# Nanobody substitutions at the surface of Ribonuclease VapC

The target is Ribonuclease VapC from Actinomycetes: MIVWDTGALVAAADADDQDHARCVELMRRTPRPLLVPYPVLTEVCYLLEREHGTRAEAAFLRSISLGQISLIPLAAADIDRMVELVEKYADFPLGAVDASVFAIAERLGADAIATLDRRHFSVVRPRTPHSFALLP

The starting nanobody, numbered sequentially rather than by an antibody scheme: EVQLVESGGGVVQPGRSLRLSCAASGFTFSDYVMSWVRQAPGKGLEWIGDIYTDGGTSYNPSLKSLVTISRDDSTNTLYLQMNSLRAEDTAIYYCAKYHPSLVFEYDLWGKGTLVTVSS

Structure prediction before any mutation:
């Protein structure tokens, strides 16, 4: 089970991104639907619209309505966990979107996080004994 | 002219198999990721699966055991094999072409072919 972060999704959507091929290959080999936290949705939409226009943003939203992507809402327990994470890693700082990815990945028992931000995601420790692989 | 034309739809009995074809023209078919999408009466669009330029496939998990997508780049044809058809598989079936740069965007759709699963 893989939980998707913003950077990997945006790179997959942009053929000129230096990480495009790696992220598309990861996306191709990942069983659908792709698991995307709600806070990631808004960040992806902002970046796609800014960089590639409304068509790119709408296409991403369409992939959700088609069933290719599943949006994962935040539960109350995820918010509590995000408070812990942002306080513990205040010196980065760890942003709320990154914290939401960790909190959801922990709650769902994910094996991996799809991200290009290895600096932040490699330092944060899950509260459980198993750790997440960082993909690609 | 650039187009996608589906064929092979019709009325079939439950439990039967059906193969749909999608003829592509006006573009270099082998360069593009292709997709099948369907729409049941009164429902939204549902993604069936993709086929990549190297022939690799990705499927909707709810349909994975029932469908197979293939492509023949020498004839510019996309195929959808459907097995063990059920009444709930009644839909208009579309082939679609992904945008070359925007991996989530379809930039060309066929007109669709109707499949009706009925006794």
């Amino acid at each position: 089970m893989i939980v998707w972060d913003t950077g990997a999704l945006v790179a997959a959507a942009d053929a000129d991104d230096q990480d495009h091929a790696r992220c598309v290959e990861l996306m191709r080999r990942t069983p659908r639907p792709l698991l995307v936290p709600y806070p990631v949705l808004t960040e992806v939409c902002y970046l796609l619209e800014r960089e590639h226009g409304t068509r790119a943003e709408a296409a991403f939203l369409r992939s959700i309505s088609l069933g290719q992507i599943s949006l994962i809402p935040l539960a109350a327990a995820d918010i509590d966990r995000m408070v812990e994470l942002v306080e513990k890693y205040a010196d980065f700082p760890l942003g709320a979107v990154d914290a939401s990815v960790f909190a959801i990945a922990e709650r769902l028992g994910a094996d991996a996080i799809a991200t290009l931000d290895r600096r932040h995601f490699s330092v944060v420790r899950p509260r459980t004994p198993h750790s997440f692989a960082l993909l690609p | 002219e650039v187009q996608l034309v589906e064929s092979g739809g019709g009325v079939v009995q439950p439990g039967r198999s059906l193969r749909l074809s999608c003829a592509a023209s006006g573009f270099t078919f082998s360069d593009y990721v292709m997709s099948w999408v369907r729409q049941a009466p009164g429902k939204g669009l549902e993604w069936i699966g993709d086929i990549y330029t190297d022939g690799g496939t990705s499927y909707n998990p709810s349909l994975k055991s029932l469908v197979t997508i293939s492509r023949d780049d020498s004839t510019n044809t996309l195929y959808l094999q459907m097995n063990s058809l059920r009444a709930e598989d009644t839909a208009i079936y579309y082939c679609a072409k992904y945008h070359p740069s925007l991996v989530f965007e379809y930039d060309l759709w066929g007109k669709g072919t109707l499949v009706t699963v009925s006794s």

Every structure and every change in binding described here is a computed prediction, not a measurement.

## Step 1

Does D to S at position 107, in the binder's CDR3 loop, compromise binding relative to the starting design?

Prediction: No, the two are about equal. Neither aspartate nor serine keeps up a contact with the target, which may be why removing the charge matters little. The starting sequence remains the working design.

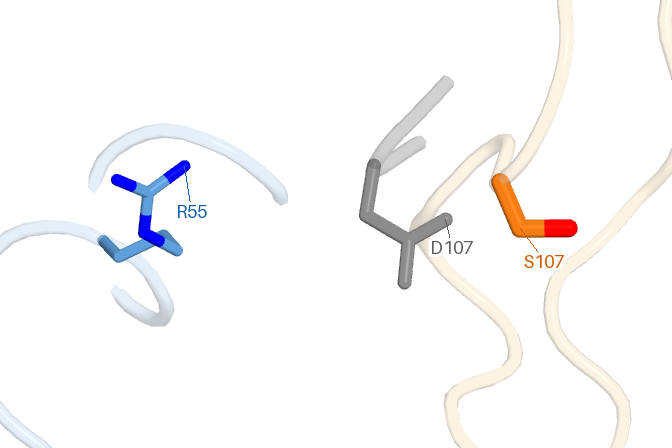
D to S at position 107, with the old side chain in gray, the new one in orange and target R55 in blue. Throughout, dashed lines are the polar contacts of just the one model drawn; the text goes by what most predictions agree on, which may be fewer bonds.

## Step 2

How does Y to E at position 59, in CDR2, affect the thermodynamic favourability of binding?

Prediction: It is essentially unaffected. Tyrosine only grazes target R32, and glutamate does the same, forming no salt bridge despite its complementary charge. The working design keeps Y59.

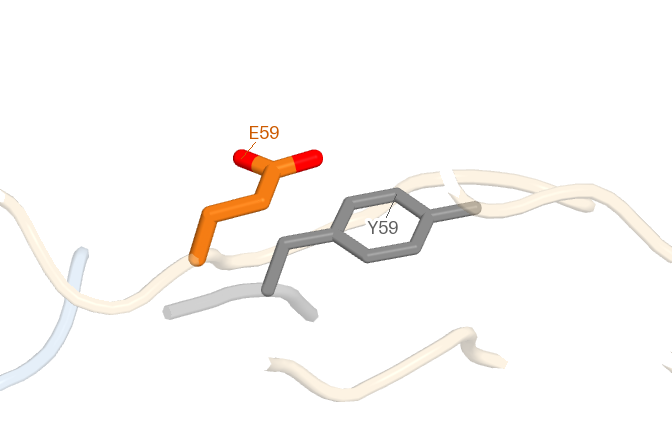
Y to E at position 59, with no target residue near enough to be drawn.

## Step 3

What does E to Y at position 105, in CDR3, do to affinity for the target?

Prediction: It raises it. Both side chains lie against target R55 and A59, and tyrosine gives up glutamate's salt bridge to R55. Its ring may cover this stretch of helix better, though other contacts shift too. Binder S101 gains a backbone hydrogen bond with target A15, while binder P61 and F104 lose touch with target P33 and A59, respectively. Y105 joins the working design.

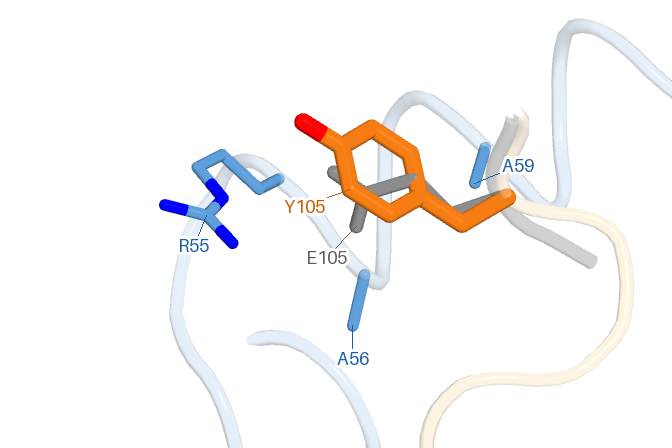
E to Y at position 105, beside target R55, A56 and A59.

## Step 4

With S to L at position 101, in CDR3, is binding tightened or loosened?

Prediction: Loosened, by the look of it. Leucine preserves the backbone hydrogen bond with target A15 and adds packing against that residue, so the contacts do not explain the decline. S101 stays.

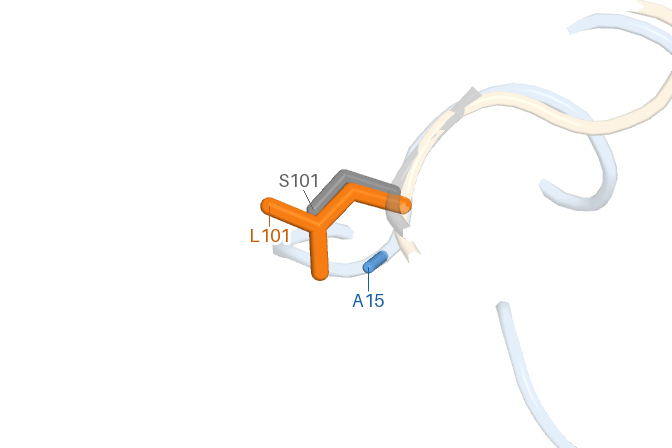
S to L at position 101, next to target A15.

## Step 5

Does Y to Q at position 105 compromise binding relative to the working design?

Prediction: Yes, it does. Glutamine still meets target A59 but no longer rests against R55. Contacts from binder L45 to target L66 and from binder V103 to target A13 also disappear. Tyrosine and glutamate both engage target R55, which suggests that this contact is worth having. Y105 is retained.

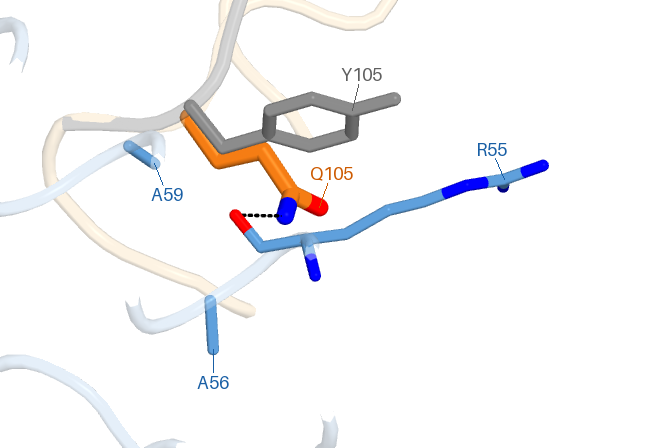
Y to Q at position 105, with target R55, A56 and A59.

## Step 6

How is the favourability of binding affected by S to K at position 101?

Prediction: It stays about the same. Lysine keeps the backbone hydrogen bond with target A15, leans on A15 and D16, and forms a salt bridge with D16. Nearby, binder V103 gains a backbone hydrogen bond with target A13 but loses its packing against A12. The added contacts bring no clear net benefit, and the working design keeps S101.

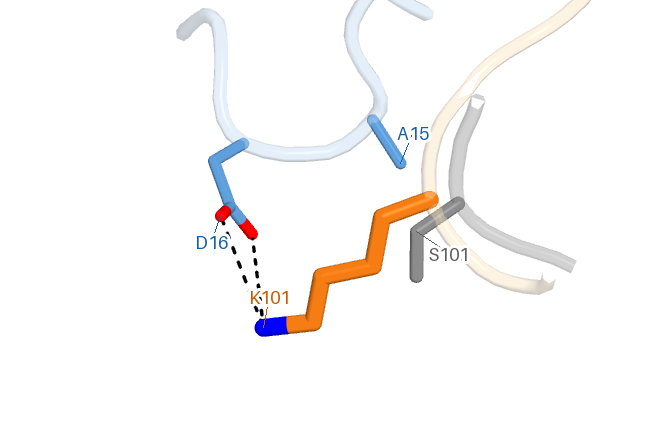
S to K at position 101, alongside target A15 and D16.

## Step 7

What happens to affinity with Y to G at position 52, in CDR2?

Prediction: It drops. Tyrosine lies against target R28, whereas glycine, lacking a side chain, makes no lasting contact. The binder also loses the salt bridge from its D54 to target R28, the S101 hydrogen bond to target A15 and the L45 contact with target L66. New packing against target M27, P33 and L34 apparently does not compensate. Y52 stays.

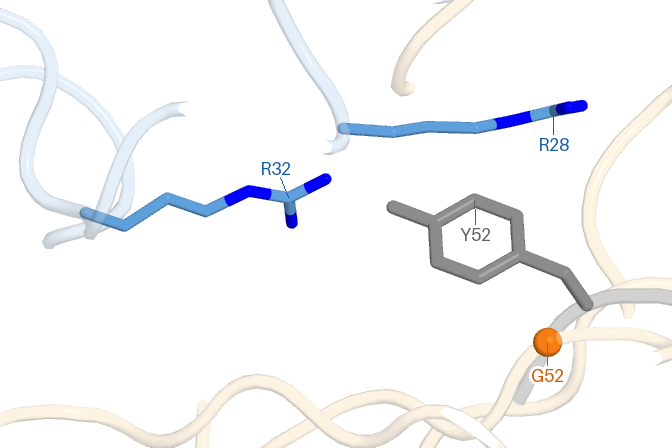
Y to G at position 52, with target R28 and R32.

## Step 8

Does S to Q at position 101 tighten or loosen binding?

Prediction: Seemingly neither. Glutamine retains the backbone hydrogen bond with target A15 and, like leucine, adds packing there. Neither substitution helps, so extra contact with that alanine seems insufficient by itself. The working design is unchanged.

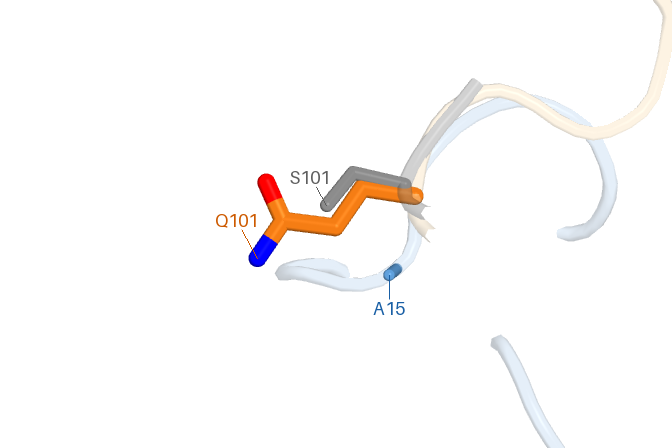
S to Q at position 101, beside target A15.

## Step 9

Does Y to M at position 106, in CDR3, compromise binding relative to the working design?

Prediction: No, it is an improvement. Both residues sit against target L66, but flexible, nonpolar methionine may fit the leucine in a way that lets the loop settle. Consistent with that, binder L102 now reaches target A56, and binder F104 gains contact with target A13 and A59. A salt bridge between binder D50 and target R32 is lost. M106 is carried forward alongside Y105.

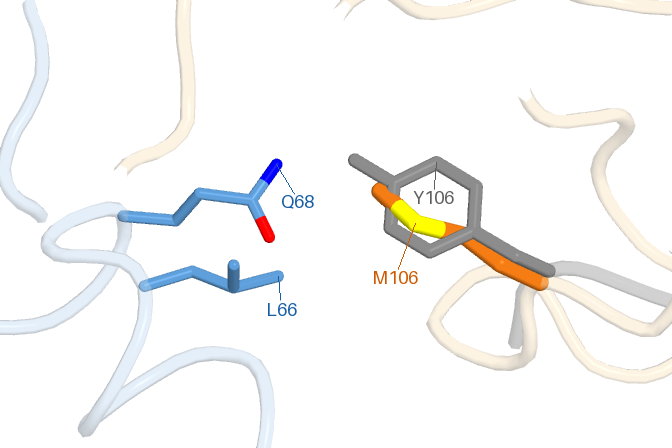
Y to M at position 106, near target L66 and Q68.

## Step 10

How does the thermodynamic favourability of binding respond to Y to L at position 52?

Prediction: It goes down. Leucine still touches target R28, but binder D54 loses its salt bridge to that arginine, and binder S101 loses its backbone hydrogen bond with target A15. A flat aromatic ring may support the arginine better than a branched aliphatic group does. Y52 is kept.

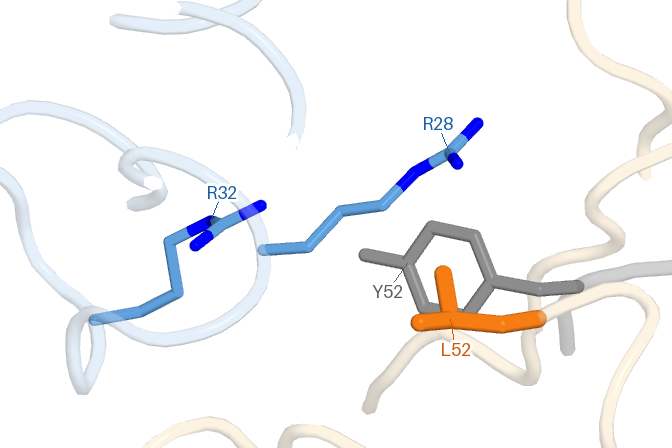
Y to L at position 52, next to target R28 and R32.

## Step 11

What does S to K at position 101 do to affinity now that the binder carries M106?

Prediction: It raises it. Lysine maintains the backbone hydrogen bond with target A15, adds packing there, and pairs its positive charge with target D16. The same substitution makes little difference in step 6, where the binder has Y106, so the value of this salt bridge seems to depend on the rest of the loop. K101 enters the working design.

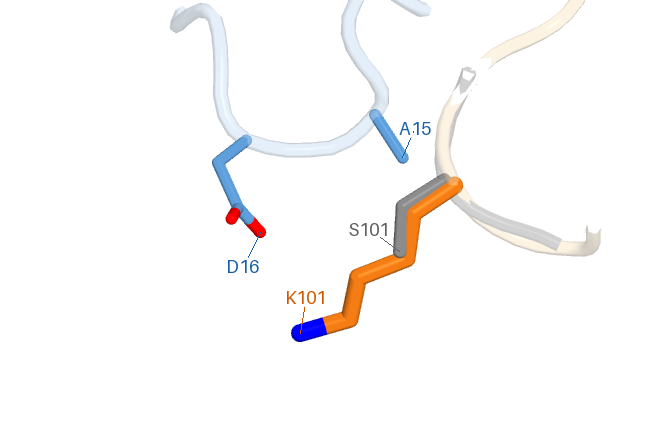
S to K at position 101, with target A15 and D16.

## Step 12

With Y to E at position 105, is binding tightened or loosened?

Prediction: Neither, it appears. Glutamate keeps the packing against target R55 and A59 and restores the salt bridge to R55, while binder L102 loses contact with target A56. Tyrosine's advantage in step 3 is no longer evident with K101 and M106 in the binder. With no clear gain from reverting, Y105 stays.

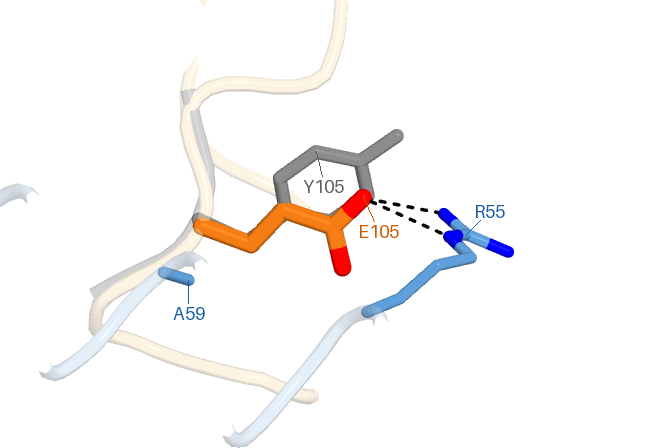
Y to E at position 105, beside target R55 and A59.

## Step 13

Is binding compromised by Y to E at position 52, relative to the working design?

Prediction: Yes, it is. Glutamate remains against target R28 and even forms a salt bridge with it, so the contacts alone do not account for the result. One possibility is that the charge pair cannot repay the cost of losing the ring and stripping water from a carboxylate. Y52 remains.

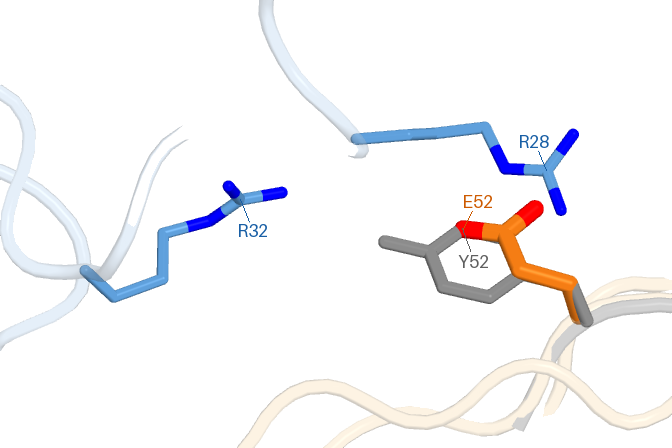
Y to E at position 52, alongside target R28 and R32.

## Step 14

How is the favourability of binding affected by F to Y at position 104, in CDR3?

Prediction: It is largely unaffected. Phenylalanine nestles among target A13, M27, A59, F60 and S63. Tyrosine keeps these contacts apart from S63 and adds a hydrogen bond to the backbone of target L9. Elsewhere, binder L45 picks up target R62, and binder L102 lets go of target A56. The shared ring probably does most of the work, and F104 is retained.

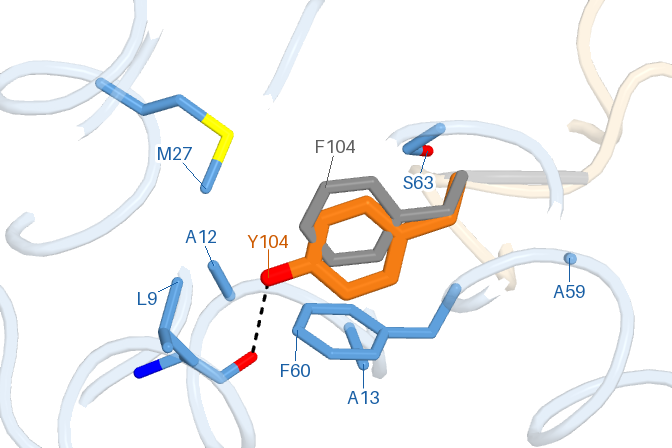
F to Y at position 104, among target L9, A13, M27, A59, F60 and S63.

## Step 15

What does K to N at position 101 do to affinity for the target?

Prediction: It lowers it. Asparagine preserves both the backbone hydrogen bond and the packing with target A15, but this shorter, neutral side chain cannot form the salt bridge to target D16. That loss is the likeliest cause. The working design keeps K101.

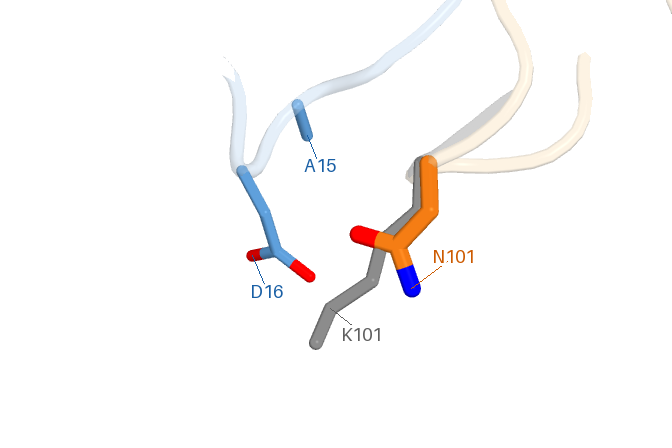
K to N at position 101, near target A15 and D16.

## Step 16

Is binding tighter or looser with F to Q at position 104?

Prediction: Looser, it seems. Glutamine touches only target A13, giving up M27, A59, F60 and S63. Binder V103 gains contact with target H20, while binder K101 stops packing against target A15. A polar amide is probably a poor replacement for a ring in this mostly hydrophobic pocket. F104 stays.

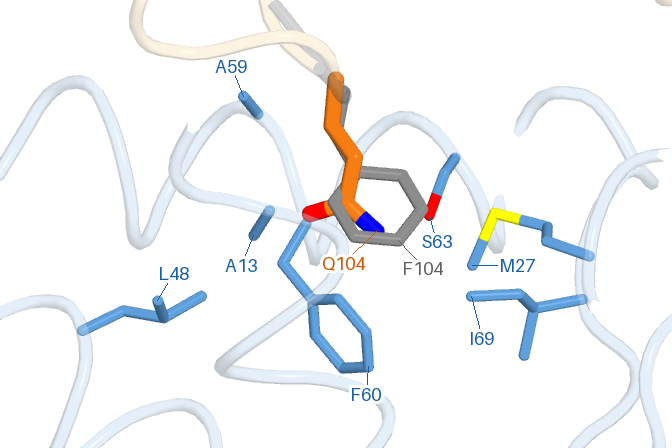
F to Q at position 104, with target residues including A13, M27, A59, F60 and S63.

## Step 17

Does F to L at position 104 compromise binding relative to the working design?

Prediction: Yes, it weakens it. Leucine holds on to target M27 and S63 but misses A13, A59 and F60. Target R32 gains a salt bridge from binder D50 and a hydrogen bond from binder Y52, apparently without making up the difference. The pocket seems to need the size and shape of a ring as well as hydrophobicity. F104 is kept.

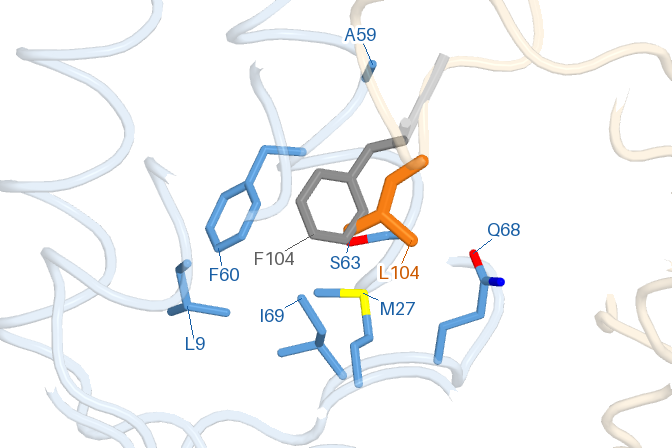
F to L at position 104, with target residues including M27, A59, F60 and S63.

## Which design comes out ahead?

The best design is the one from step 11, combining S to K at position 101, E to Y at position 105 and Y to M at position 106. It is predicted to bind far better than the starting nanobody, and its interface is modelled with confidence.

Its sequence is: EVQLVESGGGVVQPGRSLRLSCAASGFTFSDYVMSWVRQAPGKGLEWIGDIYTDGGTSYNPSLKSLVTISRDDSTNTLYLQMNSLRAEDTAIYYCAKYHPKLVFYMDLWGKGTLVTVSS

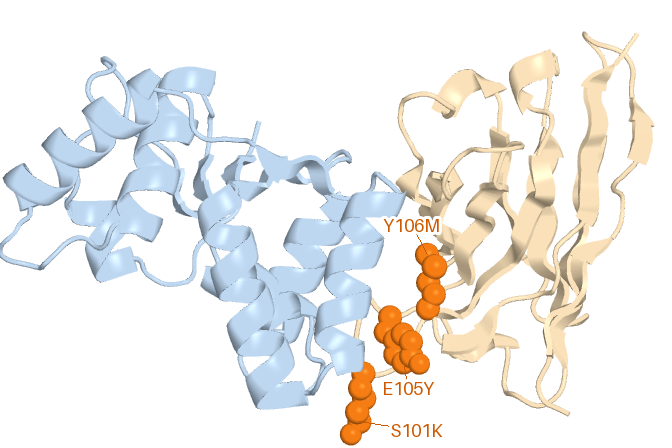
The final complex, with the target in pale blue, the binder in pale orange and the side chains that differ from the start as orange spheres.

## What does this target want from a binder?

The predictions favour aromatic rings at binder positions 104 and 52. At 104, phenylalanine or tyrosine fills the pocket formed by target A13, M27, A59 and F60. At 52, tyrosine lies against target R28, which also pairs with binder D54.

In the rest of CDR3, they favour methionine over tyrosine at 106, against target L66. With that methionine present, lysine is preferred at 101, where it reaches target D16. Position 105 does best with a side chain that engages target R55, and tyrosine and glutamate serve about equally in the final loop.

The modelled interface also rests on positions not varied here. Binder framework residues V37, L45 and W47 gather around target L66, binder Y98 hydrogen-bonds to target Q68, and binder L102 and V103 lie against target helices.

The predictions argue against glycine, leucine or glutamate at binder position 52, leucine or asparagine at 101, glutamine or leucine at 104, and glutamine at 105. They reward a new salt bridge only in some settings, so each charge pair is best judged together with the side chain it replaces and the loop around it.